# Reshaping a nanobody against RsfS

A tryptophan sits on a β-strand of ribosomal silencing factor RsfS from Bacteroidota, offering a binder its broad indole ring. Around it lie other hydrophobic side chains and some acidic ones. This protein is our target, and we follow a nanobody against it through a series of swaps. All structures and binding outcomes here are computed, not measured.

Target: MLESISATTRQRQHKSTRLHKNSKIITSIIRAIQEKKGQRIVSLDLRKIPEAIADFFIICEADNSIQIKAIAEHVEEYVKQQVGESPYRQEGYTALKWVLLDYVNVVVHIFYPETRQFYKLEEMWSDAEQTEFPDA

Starting nanobody: QVQLQESGGGLVQAGGSLRLSCAASGSTISSAKAGWYRQAPGKQREFVAISFGRFTLYAGSVKGRFTISRDNAKNTVYLQMNSLEPEDTAVYYCNVELDETQYWGQGTQVTVSA

A model of the two together, with the target as the first chain:
Amino acid sequence: MLESISATTRQRQHKSTRLHKNSKIITSIIRAIQEKKGQRIVSLDLRKIPEAIADFFIICEADNSIQIKAIAEHVEEYVKQQVGESPYRQEGYTALKWVLLDYVNVVVHIFYPETRQFYKLEEMWSDAEQTEFPDA
Amino acid sequence: QVQLQESGGGLVQAGGSLRLSCAASGSTISSAKAGWYRQAPGKQREFVAISFGRFTLYAGSVKGRFTISRDNAKNTVYLQMNSLEPEDTAVYYCNVELDETQYWGQGTQVTVSA
Repeated sequence: MLESISATTRQRQHKSTRLHKNSKIITSIIRAIQEKKGQRIVSLDLRKIPEAIADFFIICEADNSIQIKAIAEHVEEYVKQQVGESPYRQEGYTALKWVLLDYVNVVVHIFYPETRQFYKLEEMWSDAEQTEFPDA
Repeated sequence: QVQLQESGGGLVQAGGSLRLSCAASGSTISSAKAGWYRQAPGKQREFVAISFGRFTLYAGSVKGRFTISRDNAKNTVYLQMNSLEPEDTAVYYCNVELDETQYWGQGTQVTVSA
């Protein structure tokens, strides 16, 4: 009887941890982007989209490759300082037209403006709640 | 130099299925950003799907109906299109971005009749 109850109550909950829009990793990413003058900062809340493999996308742009690199490096440094996280994967540091920092539950996208218009990620996720953040 | 060859388009009735293929030659595209776009007459080209790393992104109008996939052994990207609707009628283009360069296929016509 107690083993049956214990086995039932021991039943493992879904292990995935959902981020909240005010989670420290998300606020740290936004602040880091703002500190390096990233522009047109948008978050997409993907938590209600069952097929999504992240909880949030954070999207911004910068006018040149030097600034794109500076934003990306500052995000990595600041997130490490604030929450002890490093990206699971990063892409785009060679071309600096679209840098992707994959923190698993949140993914940061840093675009050159024409590249952002080409892919139109935020338009393509029409089901996501979109939040805009001020430029610094 | 990458060359892309689309195939698999054609005429299909509403509710039907088609599978588009985009075979690449000239370089391996296994690490490239690869995707599908479409353009109906008189409209702007629109994003359909993209595969990049572990991410697969879809336009809202095709979510749940279309699936992008890769076969790296064949250096090929696919678009499985199910539950086709007349509004899906367009020329479908494969796009690959490798080393800062974007490559486009010639396009393949998909026509969905009511």

Residues are numbered sequentially along each chain, not by an antibody scheme. Each mutant is built on and compared with the baseline, the best design so far.

## E100D

The binder's E100, in CDR3, rests against target A95. For this binder, E100D is predicted to be roughly binding-neutral. The shorter aspartate keeps both the charge and the contact, so the baseline stays.

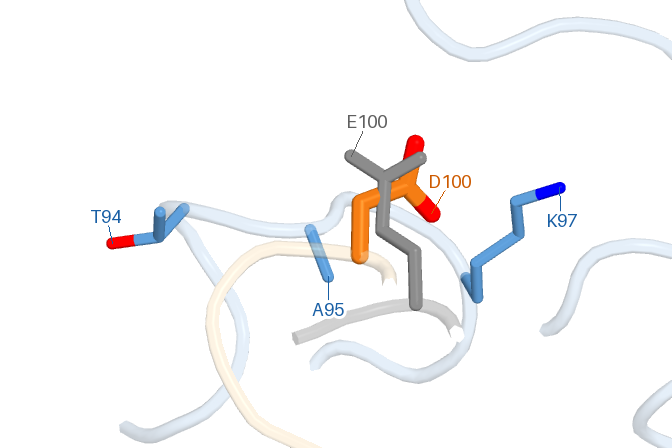
E100D near target T94, A95 and K97, with the old side chain gray, the new one orange and target residues blue. Each close-up shows one of several predicted models, with close polar atoms joined by dashes; only those that persist from model to model count as bonds in the text.

## K33L

The binder's K33, in CDR1, only grazes the target's tryptophan, W98. On this prediction, K33L would make binding weaker, and we drop it. The mutant has no reliable pose, so contacts cannot explain the loss, though lysine's reach or polar tip may matter.

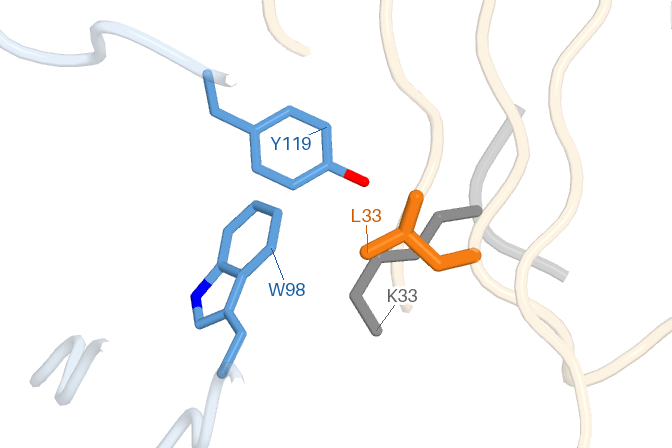
K33L beside target W98 and Y119.

## L57F

In CDR2, the binder's L57 leans on target L121. Predicted affinity for the L57F variant goes up. The ring keeps L121 and adds the target's own F57, along with W98, H109 and M124. A large, flat side chain seems to bridge strand and helix residues where leucine could not. L57F enters the baseline.

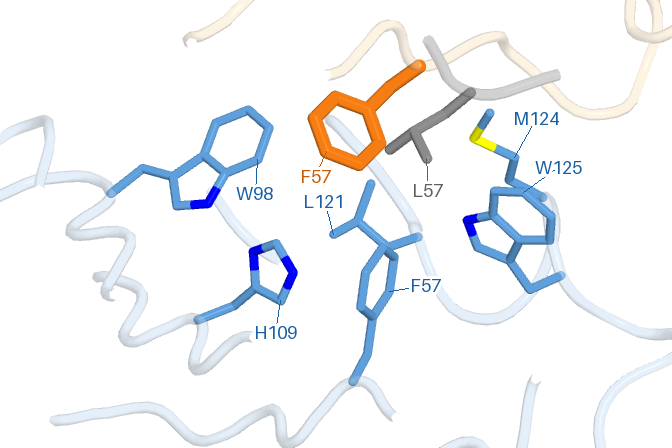
L57F among target F57, W98, H109, L121, M124 and W125.

## A32P

The binder's A32, in CDR1, has no lasting contact with the target. For this binder, A32P helps predicted binding and is carried forward. Proline just brushes target E91. Elsewhere, binder K63 gains a salt bridge to target E51, while binder R54 loses a hydrogen bond to the target's I53 backbone. Proline restricts backbone motion, so the benefit may come indirectly through loop shape.

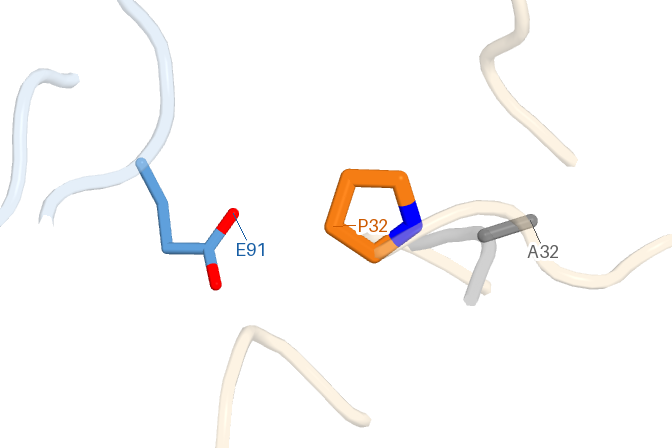
A32P next to target E91.

## Y58Q and E100T

The binder's Y58, in CDR2, skims target M124, and its E100 now lies against target T94. On this prediction, Y58Q with E100T would make binding about the same. Q58 still skims M124, and T100 lightly meets T94 and A95. Both positions look peripheral, and neither swap is kept.

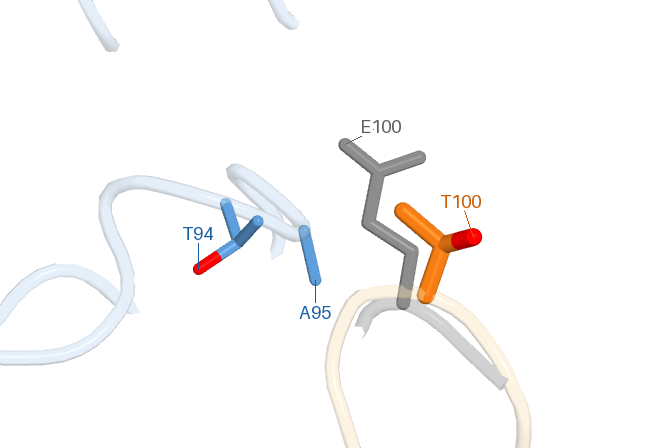
E100T beside target T94 and A95.

## I50E and E100Q

The binder's I50, in CDR2, sits against target W98 and Y119, while E100 meets target T94. Predicted affinity for the I50E/E100Q variant goes down sharply, and no dependable pose emerges. The swaps are not separated, but I50E is the likelier cause: burying a carboxylate against aromatic rings is costly, and position 100 has tolerated other changes. We discard both.

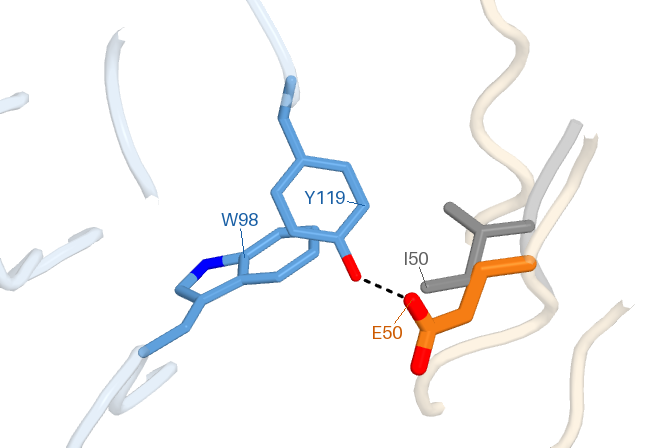
I50E beside target W98 and Y119.

## T56A and F57I

The binder's T56, in CDR2, has no steady partner, whereas its F57 spans target F57, W98, H109, L121 and M124. For this binder, T56A with F57I greatly hinders predicted binding. A56 makes no steady contact either, and I57 retains only M124. The pose shifts, pulling the framework's F47 off target F118 and Y119. Losing the ring probably matters most, though T56A may contribute. The baseline stands.

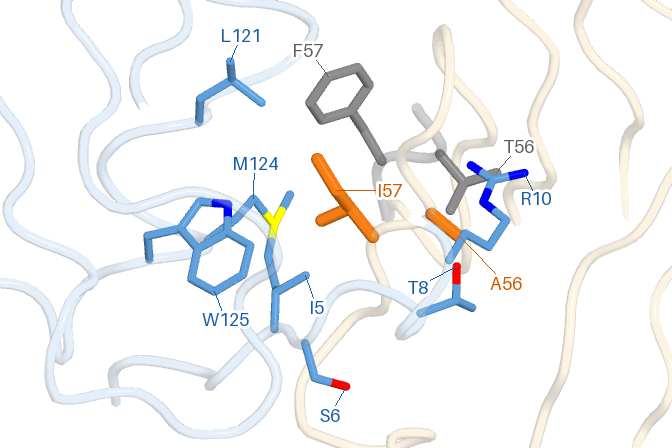
F57I and T56A with target I5, S6, T8, R10, L121, M124 and W125.

## F57L

This swap alone returns the binder's F57, with its broad hydrophobic contacts, to leucine. On this prediction, F57L would make binding much weaker. Leucine reaches target L121, M124 and W125 but none of the ring's strand partners. The pose shifts again, and new hydrogen bonds elsewhere do not compensate. Hydrophobicity alone seems insufficient here, so phenylalanine stays.

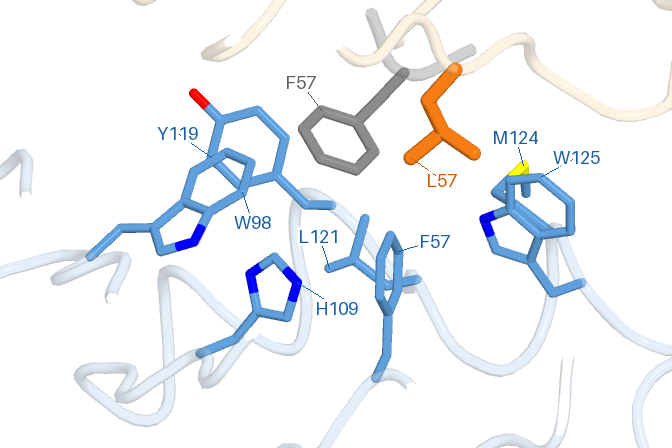
F57L among target F57, W98, H109, Y119, L121, M124 and W125.

## R54L and T56L

The binder's R54, in CDR2, forms a salt bridge with target D102 and a hydrogen bond to the target's V104 backbone; T56 has no regular partner. Predicted affinity for the R54L/T56L variant goes down steeply. In a shifted pose, the L54 backbone bonds to target E91, L56 meets target T9, and binder Y37 leaves target F118 and Y119. Arginine's charged tip may anchor the loop, although either swap could be responsible. Neither is kept.

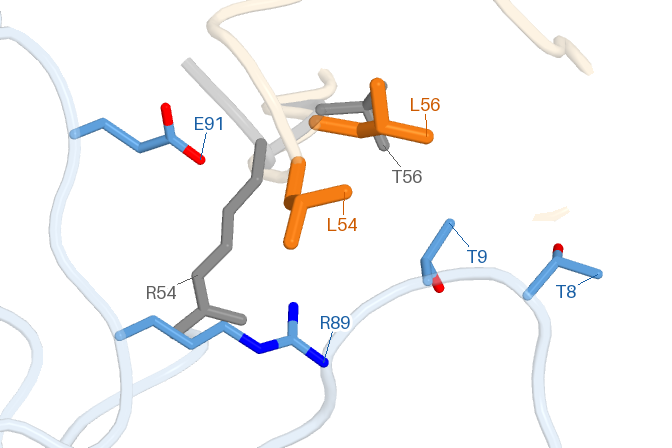
R54L and T56L near target T8, T9, R89 and E91, with the old binder laid onto the new pose.

## F55M

The binder's F55, in CDR2, nestles against target I53, L100, D102 and V107. For this binder, F55M is expected to hinder binding. Methionine holds only I53 and V107, and the salt bridge from binder K63 to target E51 disappears. A slender, flexible chain probably covers this patch less well than a ring. We keep F55.

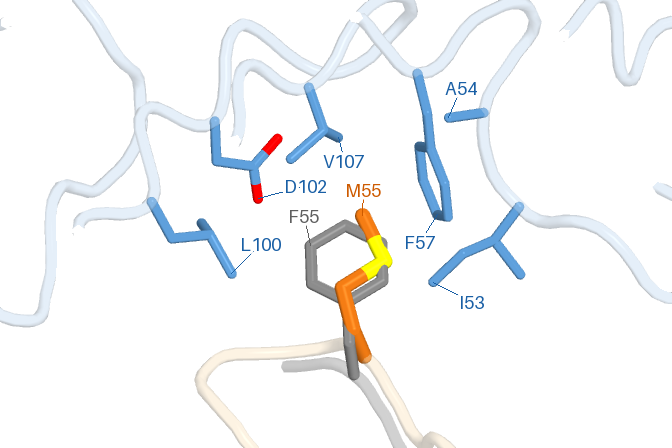
F55M among target I53, A54, F57, L100, D102 and V107.

## I50V and F52Y

The binder's I50 contacts target W98 and Y119, and its CDR2 neighbor F52 lies against target E91, W98 and L100. On this prediction, I50V with F52Y would make binding much stronger. Both positions keep their partners, and tyrosine adds hydrogen bonds to the backbone of target G92 and W98. Binder K33 also gains a hydrogen bond to target Y119, and binder F57 reaches target L100.

The new hydroxyl is an appealing explanation, since it adds polar bonding without sacrificing the ring. However, the smaller valine may help the surfaces settle, and neither swap is tested alone. Both enter the baseline.

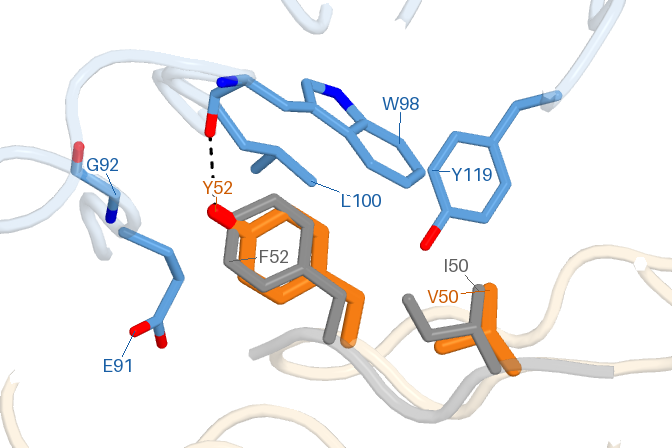
F52Y and I50V among target E91, G92, W98, L100 and Y119.

## I29F and E100D

The binder's I29, in CDR1, makes no consistent contact, while E100 rests on target T94 and A95. Predicted affinity for the I29F/E100D variant stays about the same. F29 finds no partner, and D100 keeps the existing ones. An extra ring apparently offers little away from the interface, and the baseline is unchanged.

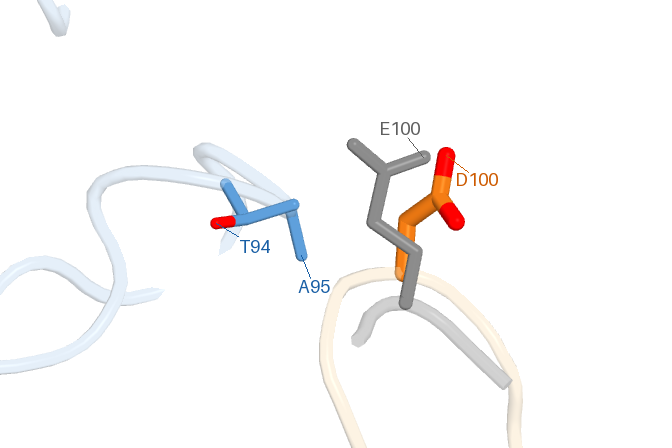
E100D beside target T94 and A95.

## P32N and R54M

The binder's P32 grazes target E91, and R54 engages target Y88, D102 and the V104 backbone. For this binder, P32N with R54M severely hinders predicted binding. N32 has no steady contact. M54 lies against target R12, Y88 and R89, without the salt bridge or hydrogen bond. As with leucine, an uncharged chain seems a poor substitute for arginine, though P32N may share the blame. We drop the pair.

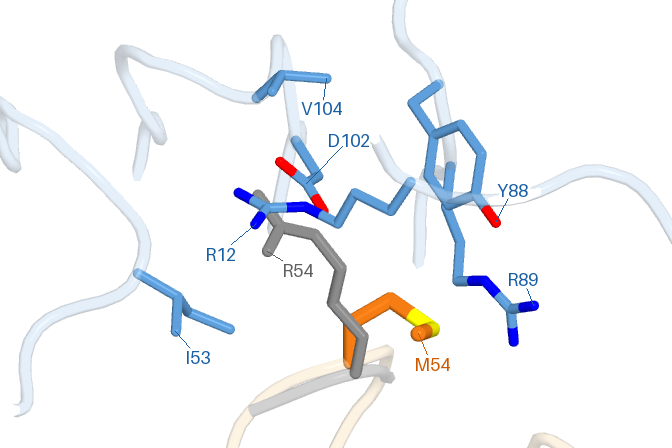
R54M among target R12, I53, Y88, R89, D102 and V104.

## Q102E

The binder's Q102, in CDR3, has no stable target contact. On this prediction, Q102E would make binding essentially no different. Glutamate finds no partner either, and hydrophobic contacts in CDR2 rearrange only slightly. The added charge probably faces solvent, and it is not adopted.

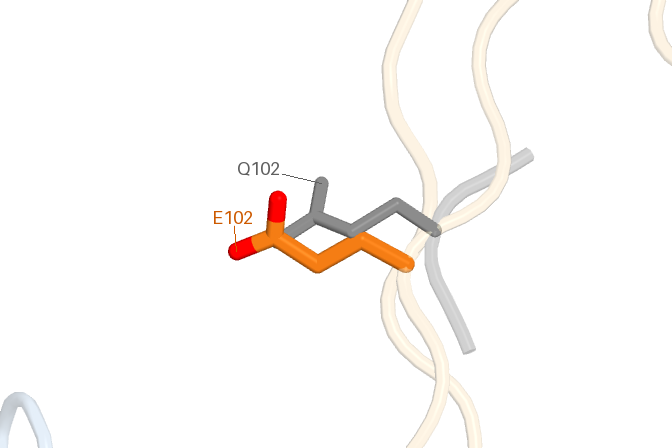
Q102E, with no target residue close enough to draw.

## P32R

This swap replaces the binder's P32, which lightly touches target E91. Predicted affinity for the P32R variant stays roughly level. Arginine forms no lasting salt bridge with E91, while binder R54 regains its bond to the target's I53 backbone. Proline stays but looks replaceable, so rigidity is an uncertain explanation for its earlier gain. This tolerance also points toward R54M as the costly partner of P32N.

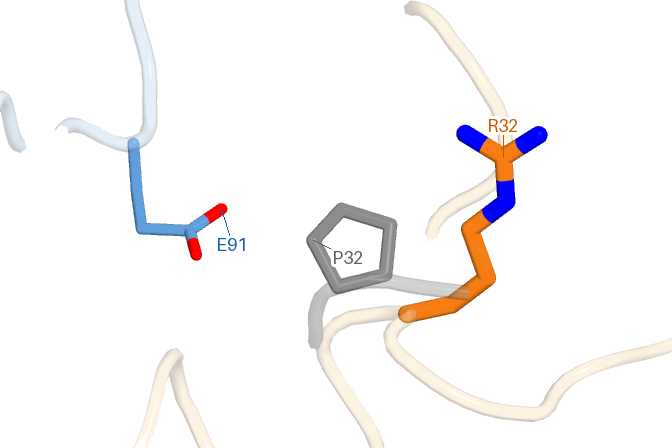
P32R next to target E91.

## Y58F

The binder's Y58 now rests against target M124. For this binder, Y58F is close to binding-neutral in the model. Phenylalanine touches M124 more lightly, and the hydroxyl seems to contribute little. The baseline keeps tyrosine.

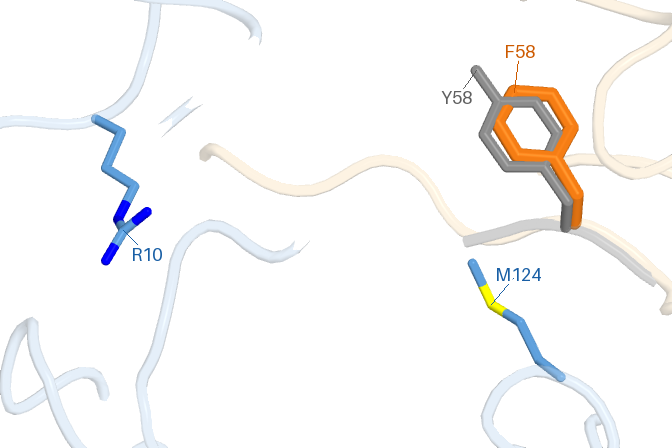
Y58F near target R10 and M124.

## What this target wants

The best design carries A32P, I50V, F52Y and L57F. It has a confidently modelled interface and is predicted to bind far better than the starting nanobody.

Final nanobody: QVQLQESGGGLVQAGGSLRLSCAASGSTISSPKAGWYRQAPGKQREFVAVSYGRFTFYAGSVKGRFTISRDNAKNTVYLQMNSLEPEDTAVYYCNVELDETQYWGQGTQVTVSA

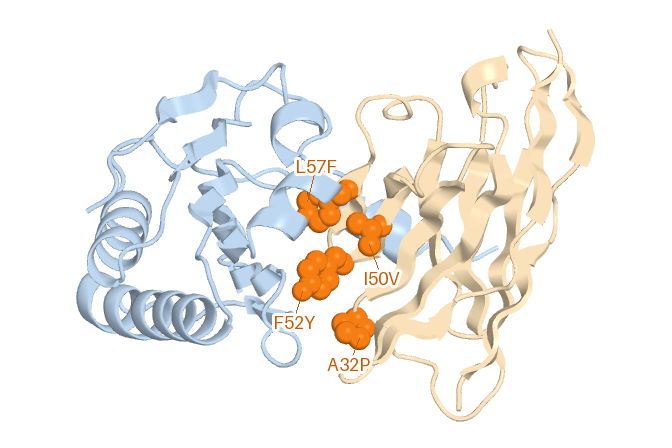
The final complex, with the target pale blue, the binder pale orange and side chains that differ from the start as orange spheres.

The predictions favor an interface carried by CDR2 around target W98. Binder position 57 suits phenylalanine, spanning the strands and helical L121 and M124, and position 55 suits another ring against target I53, L100 and V107. A compact valine at 50 works well together with a tyrosine at 52 that bonds to the target's backbone. Position 54 appears to need arginine, facing target D102.

Around this core, binder K33, Y37 and F47 hold the target's F118 and Y119 patch, while K63 pairs with target E51. Binder positions 29, 58, 100 and 102 tolerate the swaps tried, with no clear gain, and 32 accepts arginine as well as proline.

The predictions argue against aliphatic replacements for the rings at 55 and 57 and against leucine at 33. Less directly, since those swaps came in pairs, they also disfavor an acid at 50 and an uncharged side chain at 54.